A phenylalanine sits on a loop of our target, a HotDog ACOT-type domain-containing protein, and offers its aromatic ring to a binder. The rest of the site includes several prolines, exposed backbone and an acidic turn.

Here is the target: MDLKNMGEPKIKIVAMPRDTNPAGNIFGGWILAQIDKAGAVAAREVAPIRVVTISFKEVIFKEPVFVGDLVSCYAKIIGVGKTSIRVKVDVIVQRLNEDNKVVKIPVTSAEVTYVSVDRAGNKRVIDEDLKKLCGF

And here is our starting nanobody: QVKLQQSGGGLVQPGGSLRLSCAASESISKYSQYGWYRQAPGNQRELVATINSRDIAYYADSVKGRFTISRDNAKNTVYLQMNNLEPGDTAVYYCNLQKGSKSGKAYSYWGQGTQVTVSS

Here is the predicted structure of the unmutated complex.
């Protein structure tokens, strides 16, 4: 993971105390919700009407997330099919270290698959011109 | 590994006050989050209050305006001032300190717990 070349995050949010589990860490389900939102934002580049989340795969929780972490989700389309969009999402937190310096820590990654749909929820073939504009 | 020694709990009547203390065996200035959690019988542990290294505090809705978290770096101690106590505040209270290592790896440490009982 190259932290320098991540571009702008699709989600940037402070982890709040209300989202903690009994062990005092931020609940994994909350993190997955941020991942899903970030992936959907990215997928709309080729599927601008609506997307539906189909699956998460290769979810890797590398480090716990603490209350007060600034959570950034970076999402990049890695594949486009006829109606499907695969998105890689990387979650980085900014946290104070023991010397009170801000450090960036990779905490989670996932692949999320979305399907392009119309307003009624029916699958919609992805526009070939939009695919080409996004490099697919 | 830091040791966290808690004190200050006990039995109190509704409307009363208690101050919980959490004394650390090392400097607390290197931690980034300082917190109090509580666990009532039959329930999961829940967050009560946190304060960060910039002294910005956060409180659970159930304790806002009644509880105050603070820290004293000179004494290496985190406090929870609990005022206007209610029977629903009855629980074992735990302090929690969190830090990142130099590389930012997350570490979390817990005190032993102290019982607070609010009954008429």

Every structure and binding effect we discuss is computed, with nothing measured. Numbering runs sequentially along each chain, without an antibody scheme. Each variant alters the best nanobody so far, which we call the template.

We begin in CDR3 with G100->D, at a glycine that shares a backbone hydrogen bond with target E98. The variant is far inferior by the score. It has no reliable pose, but a carboxylate beside the target's acidic E98 and D99 is plausibly repelled.

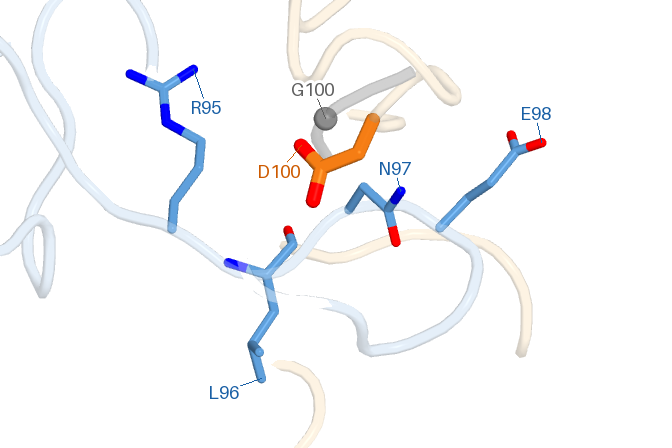
G100->D near target R95, N97 and E98, with the old side chain gray, the new one orange and target residues blue. These views use one predicted model apiece and draw its polar contacts as dashes; the text follows the consensus of the predictions, so the two can differ.

Next come S53->T in CDR2 and K102->R in CDR3. The serine grazes target L96, while the lysine bonds to N97 through its backbone, rests against E98 and forms a salt bridge with D99. Together they are predicted to diminish binding. Both are conservative, and with the pose uncertain we cannot blame either.

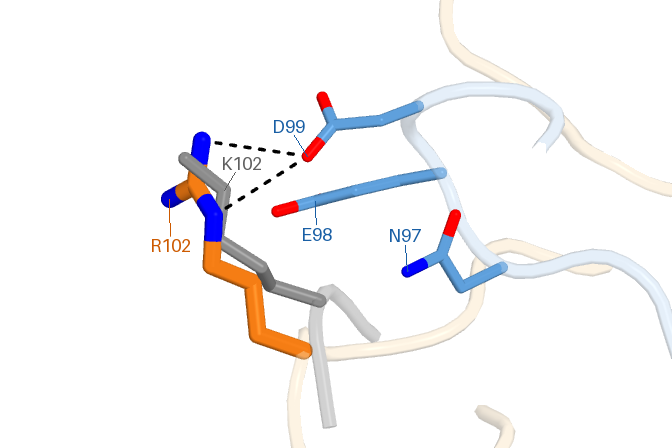
K102->R beside target N97, E98 and D99.

Now take G100->L with S101->G, changing the glycine bonded to target E98 and a serine that brushes N97 and E98. By the score, this pair is inferior. No dependable pose emerges, so leucine's bulk and a looser loop are only possible explanations.

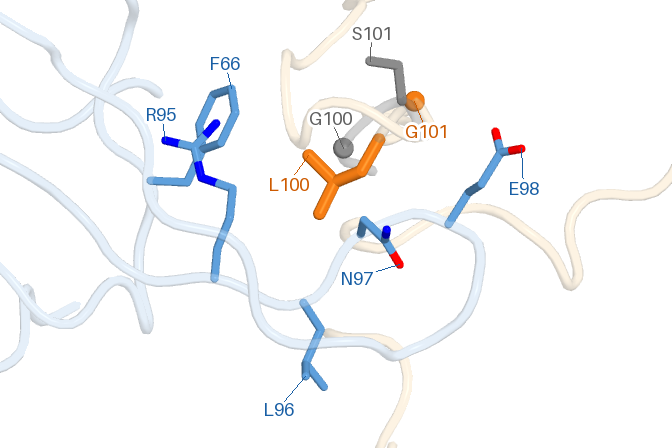
G100->L and S101->G with target F66 and R95 through E98.

In CDR1, Q33->N shortens a glutamine that lies against target V67 and hydrogen-bonds to its backbone. This is predicted to boost binding greatly, and it becomes the template. Asparagine keeps the bond without the packing, and binder K99 gains a salt bridge to target E98. Perhaps the shorter amide lets the surfaces settle together more comfortably.

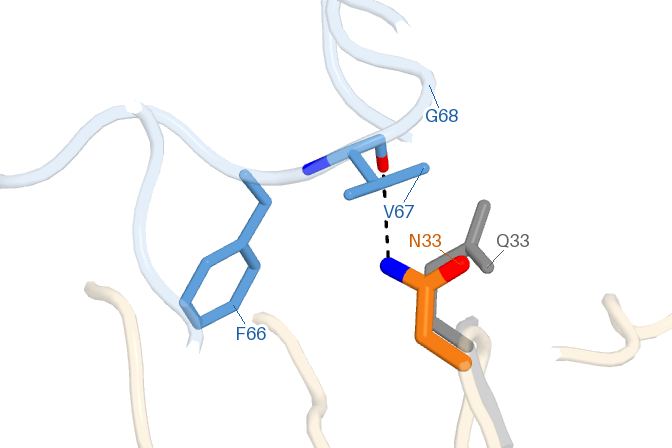
Q33->N beside target F66, V67 and G68.

What about A106->V, at a CDR3 alanine nestled against target P64 and F66? The result is far inferior by the score. Valine meets target F66 and R95, but binder N33, K99 and G100 lose their polar links, and binder S101 takes over the backbone bond to target E98. The branched side chain seems to displace the loop.

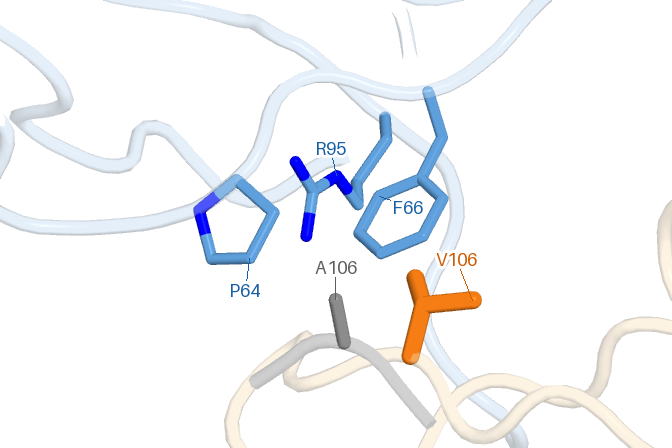
A106->V among target P64, F66 and R95.

Y58->D replaces a CDR2 tyrosine lying against target P17 and R18. Predicted binding diminishes. Aspartate keeps only P17, and binder K99 loses its salt bridge. A charge complementary to R18 apparently cannot substitute for the ring's reach.

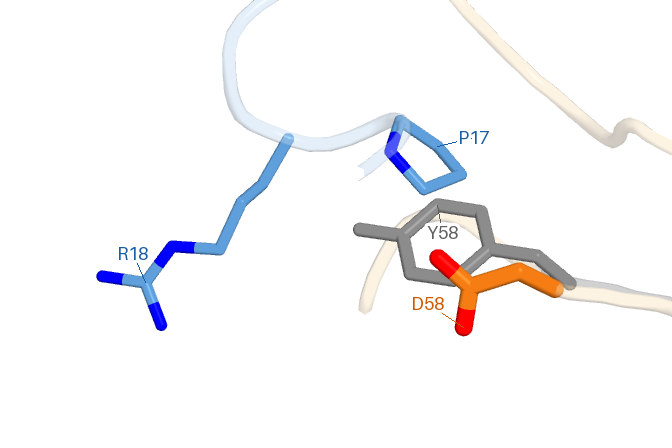
Y58->D beside target P17 and R18.

With S101->P, we revisit the serine that skims target N97 and E98. This variant proves far inferior by the score. Its placement is unreliable, though proline may restrict a backbone that needs to pair with the target's turn.

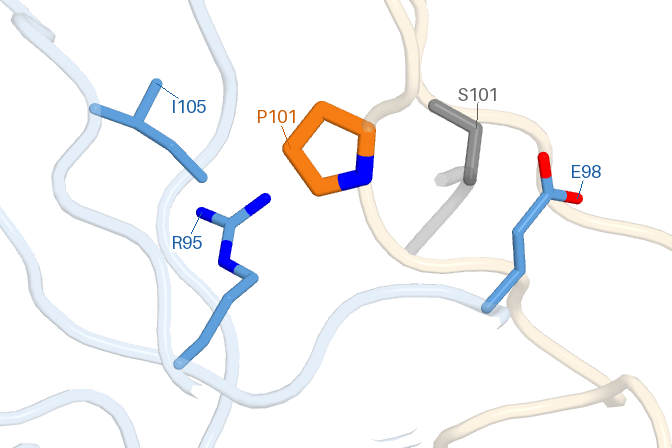
S101->P near target R95, E98 and I105.

T50->Q and Y58->K both alter CDR2, where threonine just reaches target P17 and tyrosine covers P17 and R18. The combination is predicted to diminish binding sharply. There is no trustworthy pose, and we cannot separate possible crowding by glutamine from loss of the ring.

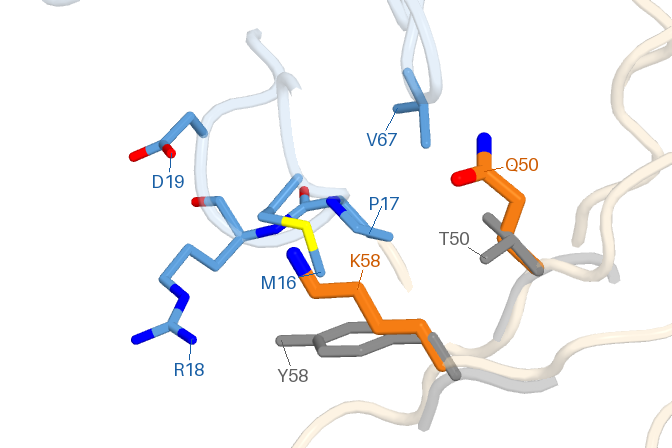
T50->Q and Y58->K, laid onto the template's pose, near target P17, R18 and V67.

S103->V changes a CDR3 serine in glancing contact with the target's V103 and I105. The score puts it far below the template. The new valine merely brushes I105, and binder K99 loses its salt bridge, which hardly explains so large a drop.

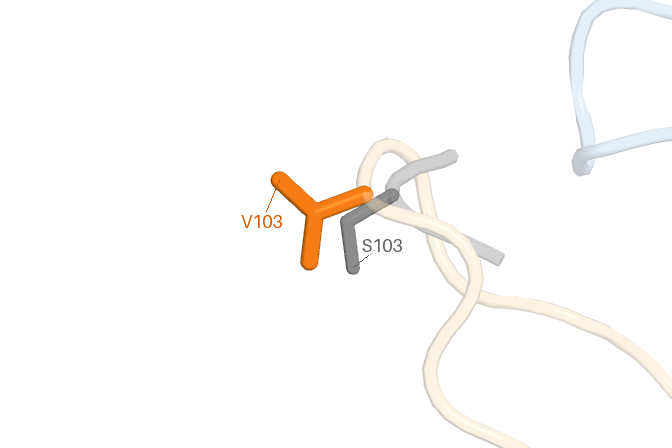
S103->V, with no target residue close enough to draw.

Now we combine G100->T and A106->S, at the glycine bonded to target E98 and the alanine against P64 and F66. This variant is superior by the score and becomes the template. Both positions keep those contacts. Threonine adds packing against target R95 and N97 and a hydrogen bond to R95, while serine bonds to E63 and R95. Binder Q98 also gains a bond to target N25.

Small hydroxyl groups appear to suit these charged neighbours, though neither replacement can take the credit alone. There are costs too: the binder's Y58 leaves target R18, its K99 loses the salt bridge, and its K102 loses the bond to target N97.

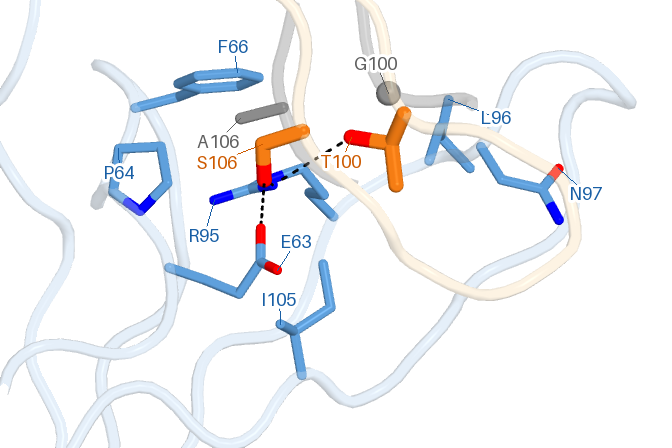
G100->T and A106->S among target E63, P64, F66, R95 and N97.

N52->Y puts a ring at a CDR2 position with no lasting target contact. The replacement is predicted to boost binding, and we carry it forward. Tyrosine lies across target P17, V67 and G68, probably filling unused space. Binder N33 now touches target F66, and binder R54 reaches target L96 and N100, although binder K102 loses a backbone bond to target E98.

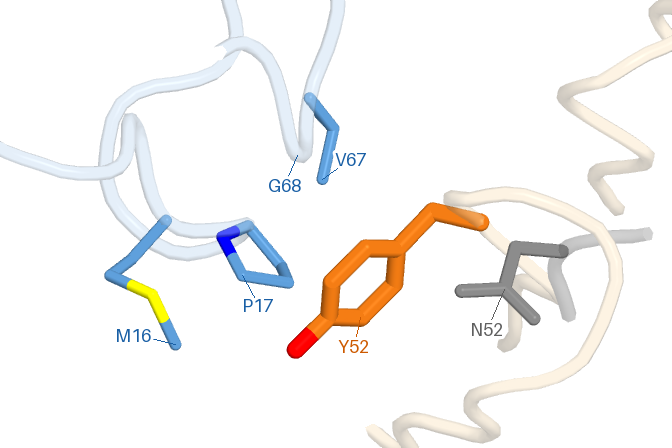
N52->Y beside target M16, P17, V67 and G68.

Y34->V takes a ring from a CDR1 position that also lacks steady contact. The score is essentially unchanged, so the template stays. Valine doesn't engage the target either, which may explain the indifference, even though binder N33 slips off target F66.

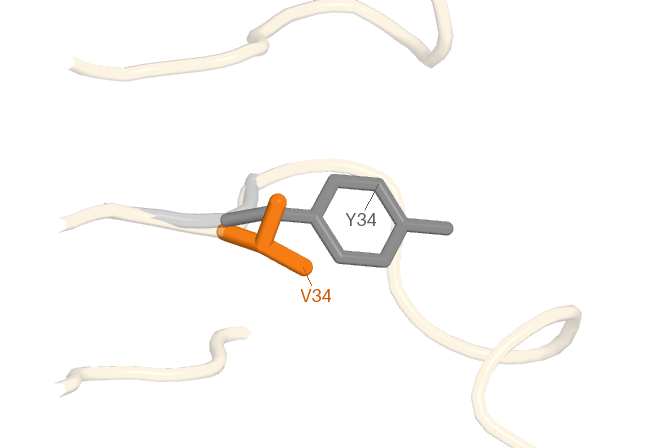
Y34->V, with no target residue near enough to show.

N33->W replaces the asparagine that touches target F66 and bonds to the backbone of V67. Predicted binding diminishes steeply. Tryptophan scarcely meets V67. Binder Y37 gains contacts with target A23 and G24, but binder R45 and Q98 lose bonds to target backbone, and binder L47 leaves target P17. The indole is probably too large for a spot that suits a short amide.

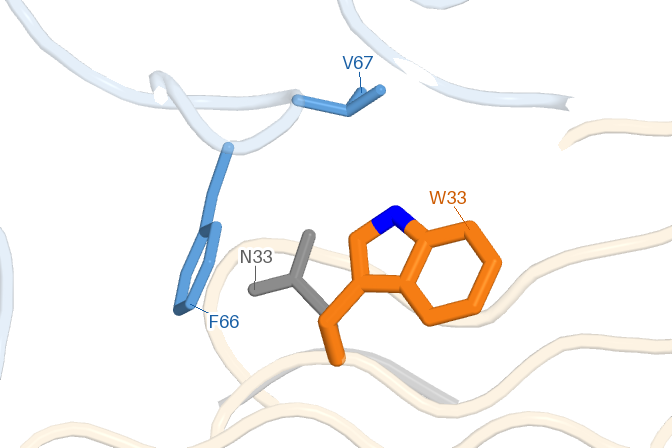
N33->W beside target F66 and V67.

Consider S108->L, at a CDR3 serine that only grazes target A23. It comes out inferior by the score. Leucine reaches target G24 and F66, but binder N33 loses F66 and binder Q98 loses its bond to target N25. The new packing seems to come at its neighbours' expense.

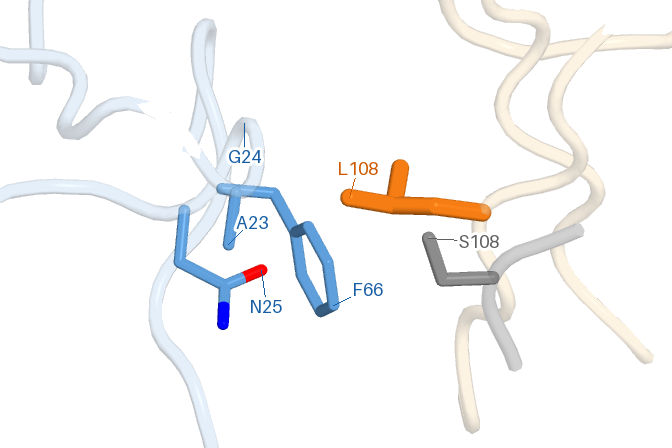
S108->L near target A23, G24, N25 and F66.

S32->F arrives together with T100->A. The CDR1 serine lightly touches target F66 and L96, and the threonine engages R95, N97 and E98. The pair is predicted to diminish binding. Phenylalanine rests on F66, while alanine keeps only the backbone bond to E98. Binder K102 and G104 gain backbone bonds, but binder N33, Q98 and S106 each lose a contact. Either the missing hydroxyl or crowding around target F66 could be responsible.

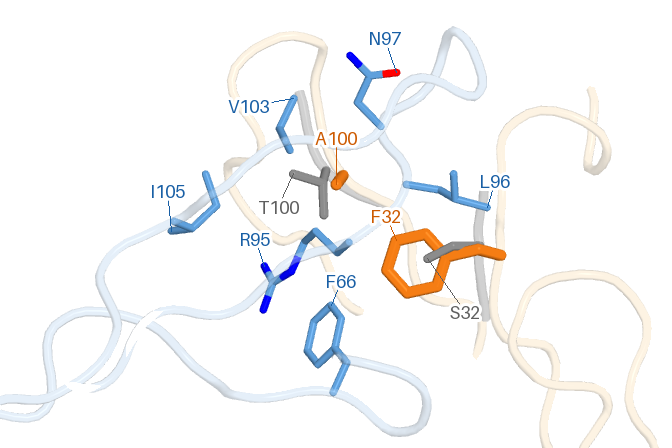
S32->F and T100->A near target F66, R95, L96 and N97.

S53->D adds charge at a serine that now just brushes target G68. The variant is about level by the score, and the template stands. Aspartate only skims target L96, so it is probably too peripheral to matter.

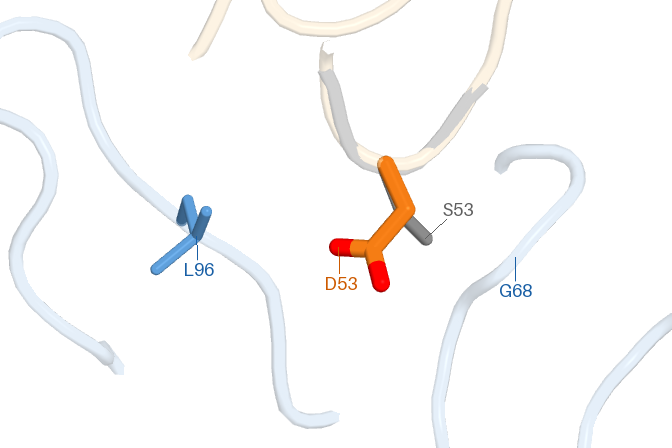
S53->D near target G68 and L96.

The best design therefore carries Q33->N, N52->Y, G100->T and A106->S. It is far superior to the start by the score, and its interface is predicted with confidence.

Its sequence is: QVKLQQSGGGLVQPGGSLRLSCAASESISKYSNYGWYRQAPGNQRELVATIYSRDIAYYADSVKGRFTISRDNAKNTVYLQMNNLEPGDTAVYYCNLQKTSKSGKSYSYWGQGTQVTVSS

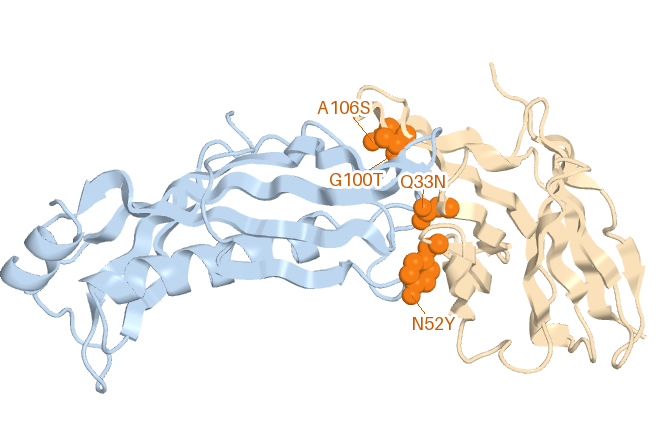
The whole final complex, with the target pale blue, the binder pale orange and side chains that differ from the start as orange spheres.

So what does this target want? The predictions favor a short amide at binder position 33, bonding to the backbone of target V67, and aromatic rings at binder 52 and 58, against target P17. In CDR3 they favor small hydroxyl side chains at 100 and 106, taken together, facing target R95 and E63, with the backbone bond to E98 preserved. Around these, binder Q98 holds target G24, N25 and F66, binder K102 pairs with target D99, and the framework covers target P22 through G24.

The predictions argue against an acid at binder 100, proline at 101, valine at 103 or 106, tryptophan at 33, and removing the ring at 58. They also discourage piling hydrophobic bulk around target F66: the favored design meets that ring with modest polar side chains that hydrogen-bond to the residues around it.